# Shaping a minibinder for a zinc metallohydrolase lipoprotein

The target is a substrate import-associated zinc metallohydrolase lipoprotein. Its binding site spans a long N-terminal helix, several surface loops and an exposed strand beside a histidine-lined pocket.

Target sequence: MKILKQYRTLLFVAGILTFAACANDDQLGESQLDYTQPEKTALDNWIATNYLNPYNINAQYRWNQNTVDNSRFLFPPMVESVQPALEVVKQIWLDSYTTVGGYDFVKKIAPREIVLVGGVNSNSNGTRTLGIADSGQRITLFEVDYLDTNNRANVTEFIHTIQHEYVHILNQNKPFDEQAWQKISPGDYTGTWHLEVLQNSRNLGFVTNYARNNIIEDFAETASTILTSSKAEYAAILNSITNPIGKAKLQQKEAMVVQYYKDAFNIDFYALRDEAEKNTTIVVNN

The starting design is an 86-residue minibinder: MYEKPVPKFDAEYYLQLFLEEMGDYSDEQAEASLRIIRKYPPEKADKIVKLMKEFYEKYKNLSGEEMLEEFEKSEYLKRLEEILKE

Predicted structure:
């Protein structure tokens, strides 16, 4: 069985890819995945200098299916995608929290691992997973190969993921007031958030459709949307809301996020937003 | 966890599901497939991966060698050539 599957896969895929490559006048180039035995490379030294040594963050880009969720075929990142992604993550997320929250705060509450996945993680219900936070210890980032550091919208979307996942790590360290939060939008959460229209969700007091998944994702999505917006951009979102009840709910959620960061971690949330915005501008203007 | 809807044209989504069904794809083969698919416009890439999956479902009881031979003499090769043209 296993041997027959290997021969079937090799011959079938090679045949089809040969036709596709020939028709496109392309040649299969040298592999951009790092299958070699780990040696200390310049990239590994850069990761050690910027992540491991200062923060005890193990950023993993070399792995196989046994290292990640083996219920899915996931693609490790292309080697050339790794440092640009980790530079963006460091400069916009890690450095902003360090500047505003303090080095000791970040060192204490940073994830121990960041796992990079080059490709998609798609679900059968028509959704895809962009990030996972596991047990307060690991953040997994998907779609790393799709990062375009010259495109602000693309960079902002990529950073939204780690801002969102890190909020889960913060919540696991210090819970937010879930009972108070649950009272803001009772009955408006849905497991079919991916089918909703954004304006309708905002009129119900959710900053995005995904915020409607549950209260835990709502909090993280509210925080991460503000942290990936300028002051003017978030004001524009609020001003686009035509239902005054929904607008008031979002304003209440924003106030609770601000108070949570202050009470739990003594972090000025708007200073953090402003620092992240500044660092995003620096990255994309390079 | 952070999630979004799958885009309208997402060949990599279909490639991932296809590879999961086959079950014994080497990392090198997966990379080669991904690189080729990523070079095409999304709409064309979707057609290529869907064609590959359709053929596999019809002929999955054959050996890999038999499957390749069947593909080369079948309507699927002609259909692939048409997709690659436009």
């Amino acid at each position: 069985m296993k041997i027959l599957k290997q021969y079937r896969t090799l011959l079938f895929v090679a045949g089809i890819l040969t036709f596709a490559a020939c028709a496109n006048d392309d040649q299969l180039g040298e592999s951009q995945l790092d299958y070699t035995q780990p040696e200390k490379t310049a990239l590994d030294n850069w990761i050690a200098t910027n992540y491991l040594n200062p923060y005890n963050i193990n950023a993993q880009y070399r792995w196989n299916q046994n290292t990640v969720d083996n219920s899915r075929f996931l693609f490790p990142p292309m080697v050339e995608s790794v440092q640009p992604a980790l530079e963006v993550v460091k400069q916009i997320w890690l450095d902003s929290y360090t500047t505003v929250g303090g080095y000791d705060f970040v060192k204490k509450i940073a994830p121990r691992e960041i796992v990079l996945v080059g490709g998609v993680n798609s679900n059968s219900n028509g959704t895809r997973t962009l990030g996972i936070a596991d047990s307060g210890q690991r953040i997994t980032l998907f779609e790393v190969d799709y990062l375009d550091t010259n495109n602000r919208a693309n960079v902002t979307e990529f950073i939204h993921t780690i801002q969102h996942e890190y909020v889960h790590i913060l919540n696991q360290n210090k819970p937010f007031d879930e009972q108070a939060w649950q009272k803001i939008s009772p009955g408006d959460y849905t497991g079919t958030w991916h089918l909703e229209v954004l304006q309708n969700s905002r009129n119900l007091g959710f900053v995005t459709n995904y915020a409607r998944n549950n209260i835990i994702e709502d909090f993280a999505e509210t925080a991460s949307t503000i942290l990936t917006s300028s002051k003017a951009e978030y004001a524009a979102i609020l001003n686009s809301i035509t239902n005054p009840i929904g607008k008031a709910k979002l304003q209440q959620k924003e106030a609770m996020v601000v108070q949570y960061y202050k009470d739990a971690f003594n972090i000025d949330f708007y200073a953090l937003r402003d620092e992240a915005e500044k660092n995003t501008t620096i990255v994309v203007n390079n | 966890m952070y999630e979004k809807p799958v885009p309208k044209f997402d060949a990599e989504y279909y490639l991932q599901l296809f590879l999961e069904e086959m079950g014994d794809y080497s990392d090198e083969q997966a990379e080669a497939s991904l690189r080729i698919i990523r070079k095409y416009p999304p709409e064309k890439a979707d057609k290529i991966v869907k064609l590959m999956k359709e053929f596999y479902e019809k002929y999955k009881n054959l050996s890999g060698e038999e499957m390749l031979e069947e593909f080369e003499k079948s309507e699927y090769l002609k259909r692939l050539e048409e997709i690659l043209k436009e």

All structures and effects on binding described here are computed, not measured. Each trial mutates the best design so far, called the template, and is compared with it.

## 1. What happens when leucine replaces Glu12?

E12L scores far below the starting design. Glu12, in the binder's first helix, rests against target Val120 and Tyr146, hydrogen bonding to Tyr146 and the Val120 backbone. Leucine's side chain cannot form these bonds, which may be why the variant has no reliable placement on the target. Glu12 stays.

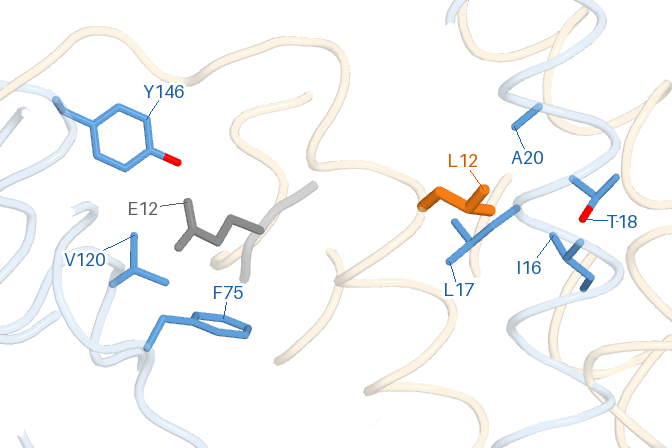
E12L laid onto the earlier design's pose, with the old side chain in gray, the new one in orange, and target residues including Val120 and Tyr146 in blue. In every panel, a dashed line is a polar contact in that particular model; the text counts only contacts that most of the models share.

## 2. How does serine fare in place of Glu31?

With E31S, predicted affinity is lower. Glu31, in the binder's second helix, only grazes target Tyr35, yet the serine variant cannot be positioned with confidence. So light a contact does not explain the loss. The starting design remains the template.

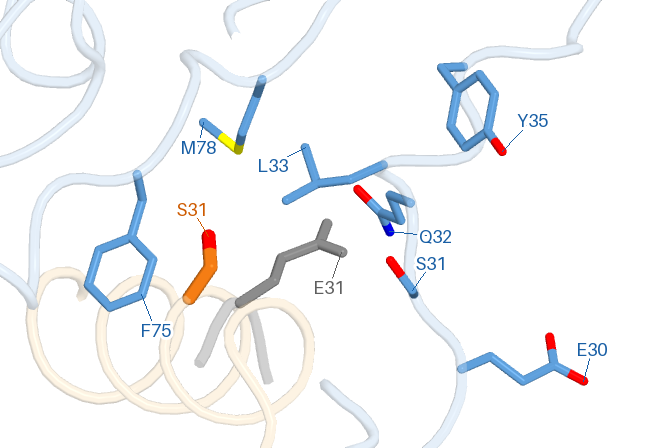
E31S with target Ser31, Gln32, Leu33, Tyr35 and Phe75.

## 3. What does isoleucine do at position 25?

Y25I scores above the template and takes its place. In the loop after the binder's first helix, Tyr25 lies against target Thr9, Val13 and Phe73. Isoleucine gives up Thr9 but keeps the hydrophobic partners, suggesting that a compact nonpolar side chain suits this patch.

Shifts elsewhere may contribute. Binder Tyr13 gains contact with target Asn123 and a hydrogen bond to the Gly126 backbone, while binder Leu80 replaces Glu72 against target Phe19.

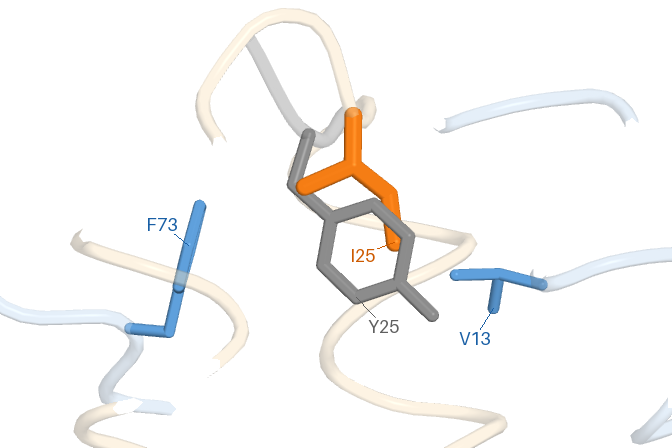
Y25I with target Val13 and Phe73, the old binder laid onto the new pose.

## 4. What if Leu19 becomes arginine?

Predicted affinity is far lower for L19R. Leu19, in the binder's first helix, sits against the ring of target Phe73, while the arginine variant finds no dependable pose. Burying a long, charged side chain on this nonpolar surface is probably costly. The template keeps leucine.

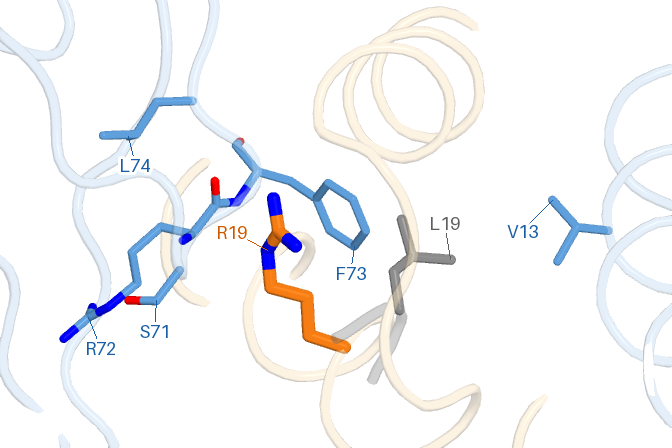
L19R laid onto the earlier design's pose, with target Val13, Arg72 and Phe73.

## 5. How does valine compare with Arg38?

R38V scores far below the template and is dropped. From the binder's second helix, Arg38 forms a salt bridge with target Asp145, hydrogen bonds to the Gly118 backbone and lies along Phe75 and Tyr146. Valine has neither the charge nor the reach to do this, a likely reason the modelled complex becomes uncertain.

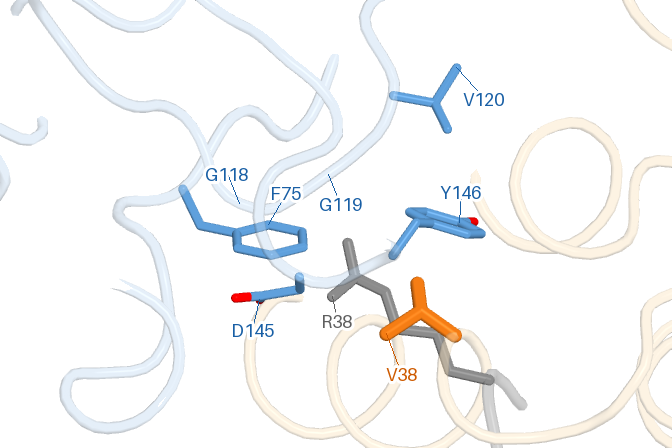
R38V with target Phe75, Gly118, Asp145 and Tyr146.

## 6. What does serine at position 31 do alongside Ile25?

On this template, E31S gives lower predicted affinity and is set aside. Binder Glu31 now nestles against target Ser31, Gln32, Leu33 and Phe75, with hydrogen bonds to Ser31 and the Gln32 backbone. The new serine retains only Phe75. Although polar, it appears too short to reach the loop that glutamate holds.

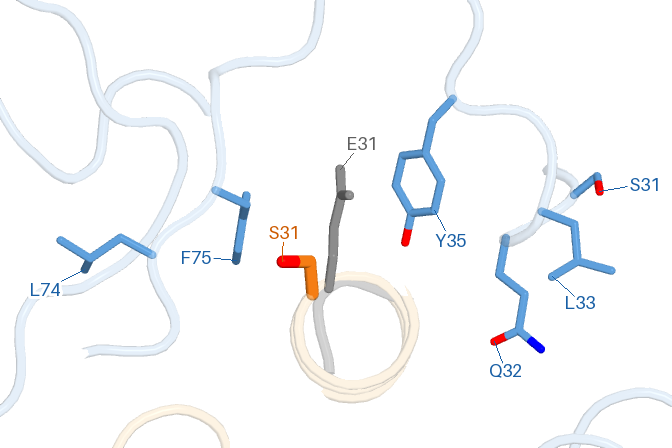
E31S with target Ser31, Gln32, Leu33 and Phe75.

## 7. What follows from swapping Asp10 for leucine?

D10L scores far below the template, so aspartate stays. Asp10, in the loop before the binder's first helix, makes only glancing contact with target Arg128, but the variant has no trustworthy pose. The contacts alone do not account for this. Aspartate may offer a useful attraction to the arginine or help shape the loop.

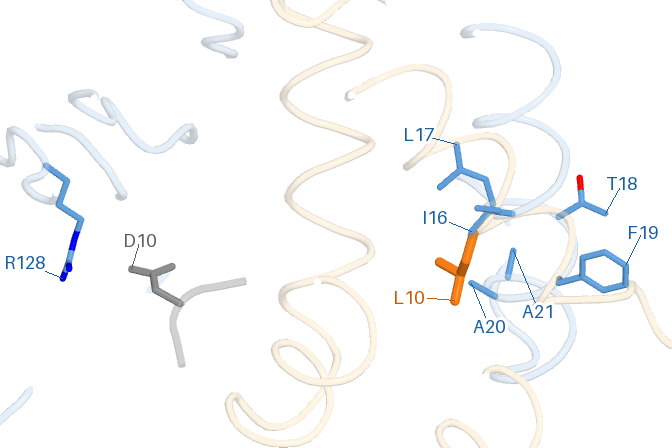
D10L laid onto the earlier design's pose, with target Arg128 and the stretch from Ile16 to Ala21.

## 8. Does shortening Leu68 matter?

L68V leaves predicted affinity about the same. Leu68, in the binder's fourth helix, brushes target Leu11 and Gly15, whereas valine makes no lasting contact. There seems to be little to lose here, and the template is unchanged.

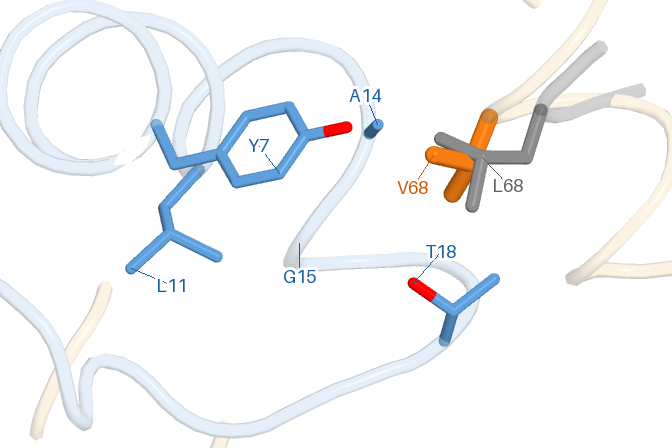
L68V with target Leu11, Ala14 and Gly15.

## 9. What do valine at 4 and proline at 27 do together?

K4V with D27P gives higher predicted affinity, and both mutations are carried forward. Lys4, in the binder's strand, pairs its backbone with target Arg128, touches Leu130 and forms a salt bridge with Glu157. Valine loses the bridge, keeps the rest and adds packing against Arg128.

In the binder's second helix, Asp27 skims target Leu33, Tyr35 and Phe73, and proline skims just Leu33 and Phe73. Valine favors strands and proline often suits the start of a helix, so either could steady the binder. The trial cannot separate them.

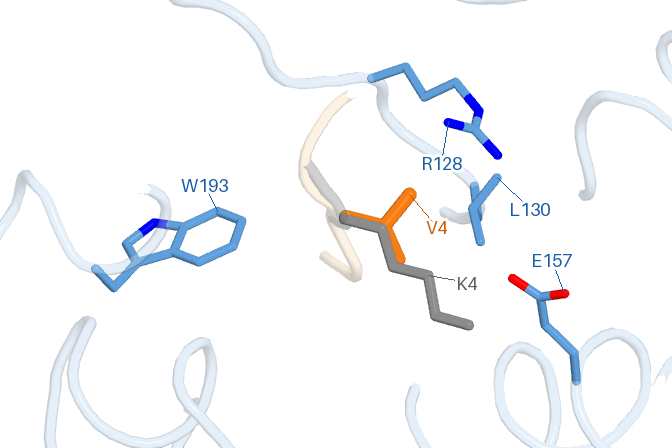
K4V with target Arg128, Leu130, Glu157 and Trp193.

## 10. How does lysine fare in place of Pro7?

P7K scores above the template and becomes the new one. Pro7, in the loop after the binder's strand, has little contact with target Arg128. Lysine puts a positive charge near that arginine, which would normally be unfavorable, so the local contact does not explain the gain.

A more flexible loop may let other residues settle. Binder Tyr13 now meets target Arg128, and binder Gln16 meets target Arg72 and Val120, although some packing on target Thr127 and Tyr146 is lost.

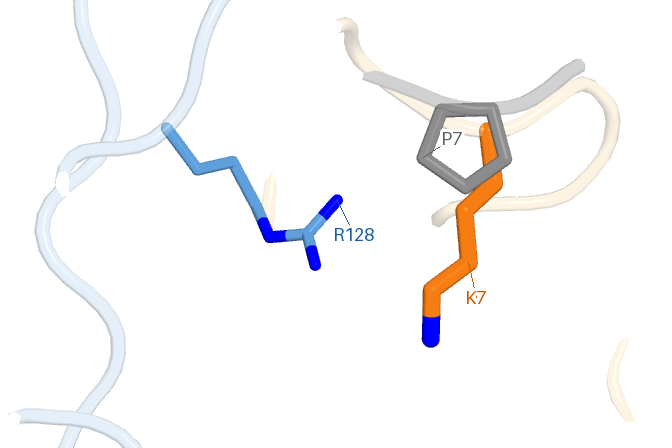
P7K with target Arg128.

## 11. What does an aromatic ring do at position 61?

N61F scores about level with the template and is not kept. In this binder loop, asparagine and phenylalanine alike only graze target Arg8, so the ring apparently finds no new surface to cover.

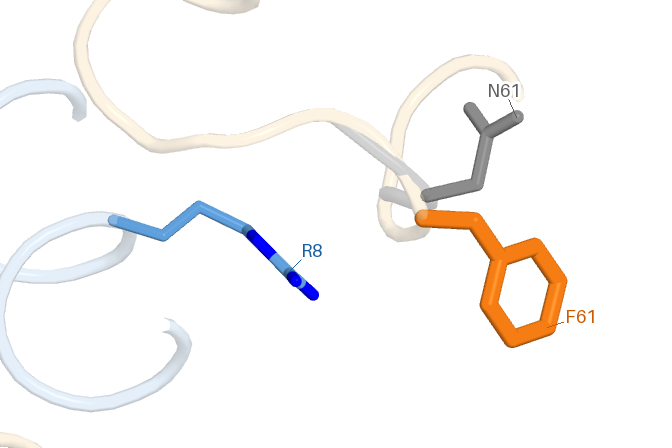
N61F with target Arg8.

## 12. What comes of changing Leu34 and Lys60?

Predicted affinity is essentially unchanged by L34M with K60Y. In the binder's second helix, methionine keeps leucine's contact with target Phe75 and adds Phe73. Binder Lys60, in a loop, hydrogen bonds through its backbone to target Arg8, which tyrosine merely brushes. The effects could be small or could cancel, and neither mutation is retained.

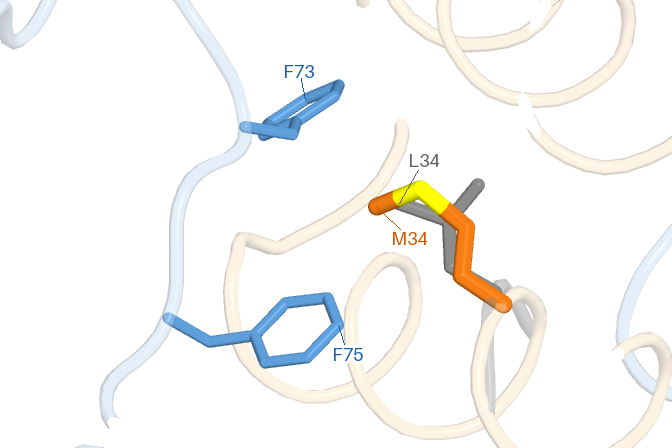
L34M with target Phe73 and Phe75.

## 13. What if Glu31 and Glu65 are both replaced?

E31R with E65N scores below the template, which keeps both glutamates. Binder Arg31 touches target Phe75 but loses glutamate's hold on Ser31, Gln32 and Leu33. In the binder's fourth helix, asparagine gives up only Glu65's faint contact with target Leu11.

The resemblance to E31S points toward position 31 and suggests that length alone is not enough there, though E65N may share the blame.

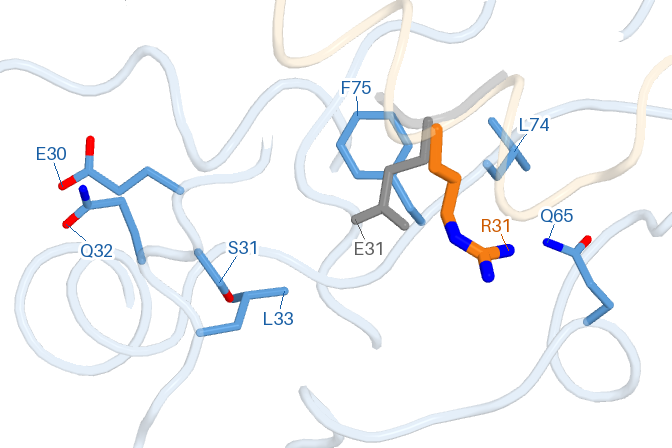
E31R with target Ser31, Gln32, Leu33 and Phe75.

## 14. What does trimming Ile36 do?

I36V makes little difference to predicted affinity and is not adopted. Ile36, in the binder's second helix, contacts target Leu17 and Leu28, while valine reaches only Leu28. Binder Ser33 picks up target Leu17, perhaps making up for the smaller side chain.

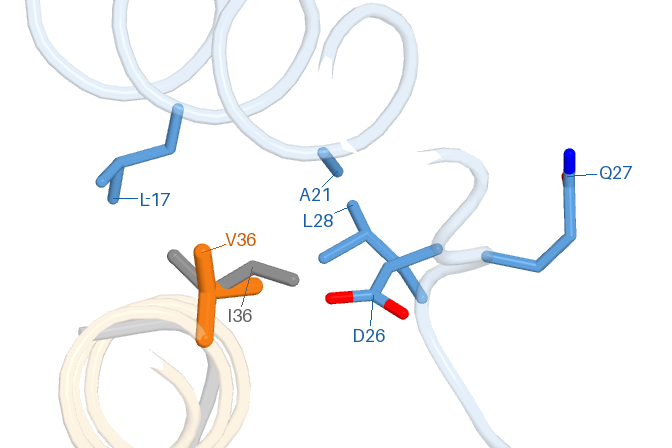
I36V with target Leu17, Ala21 and Leu28.

## 15. How do smaller side chains fare at 16 and 56?

Q16S with Y56V scores on a par with the template, which stays as it is. Gln16, in the binder's first helix, lies against target Arg72 and Val120 and hydrogen bonds to Ser122 and the backbones of Phe73, Val120 and Ser122. Serine keeps only a bond to Ser122. In the binder's third helix, Val56 touches target Phe12 as tyrosine does.

Losing so much at no clear cost is surprising. New packing by binder Met22, Ile25 and Ser33 along the target's N-terminal helix may compensate.

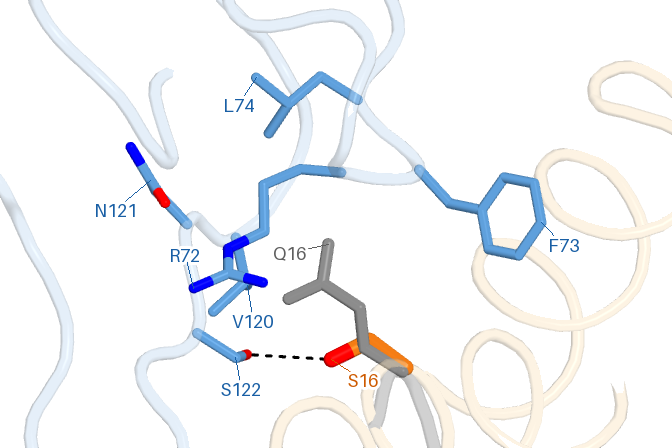
Q16S with target Arg72, Phe73, Val120 and Ser122.

## 16. What happens when threonine replaces Tyr2 and Tyr13?

Y2T with Y13T gives far lower predicted affinity, and both tyrosines stay. In the binder's strand, Thr2 preserves the backbone pairing with target Leu130 and Gly131 and adds a hydrogen bond to Glu165, but loses tyrosine's packing against His160, Tyr210 and Glu221.

In the binder's first helix, Tyr13 spans target Ser122, Asn123, Gly126 and Arg128, whereas threonine reaches only Ser122. Lost aromatic bulk is a plausible cause, though each mutation's share is unknown.

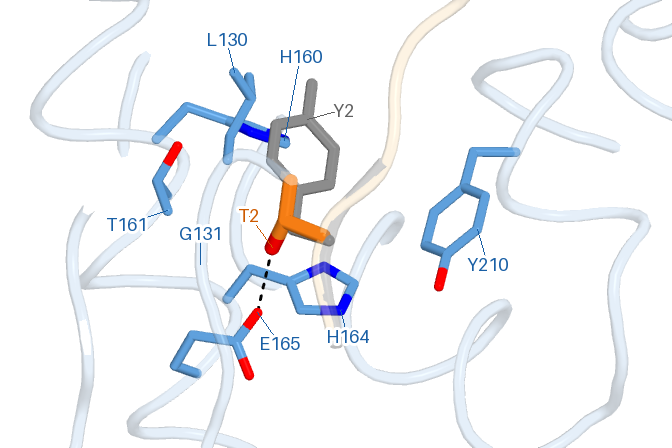
Y2T with target Leu130, His160, His164, Glu165 and Tyr210.

## What this target wants from a binder

The best design comes from trial 10. It carries K4V, P7K, Y25I and D27P, has a confidently modelled interface and scores far above the start.

Final sequence: MYEVPVKKFDAEYYLQLFLEEMGDISPEQAEASLRIIRKYPPEKADKIVKLMKEFYEKYKNLSGEEMLEEFEKSEYLKRLEEILKE

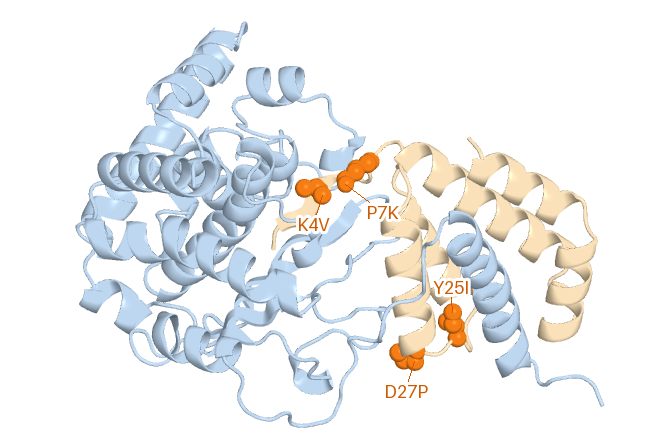
The whole final complex, with the target in pale blue, the binder in pale orange and the side chains that differ from the start as orange spheres.

The predictions favor a binder that pairs its strand with target Arg128 to Gly131 while its helices hold the neighboring loops. Single mutations support glutamate at 12 for target Val120 and Tyr146, glutamate at 31 for the target's Ser31 loop, and arginine at 38 for target Asp145. They also support aspartate at 10, which forms a salt bridge with target Arg128 in the final model.

Against target Val13 and Phe73, the preferred binder residues are the nonpolar Leu19 and Ile25. Lysine is favored over proline at 7, for unclear reasons. The binder's aromatic Tyr2 and Tyr13 are supported only as a pair, as are Val4 and Pro27. Positions 36, 61 and 68 tolerate the mutations tried, as do 16 with 56 and 34 with 60.

For higher predicted affinity, avoid arginine at 19, nonpolar replacements at 10, 12 and 38, giving up glutamate at 31, and shrinking Tyr2 and Tyr13 together.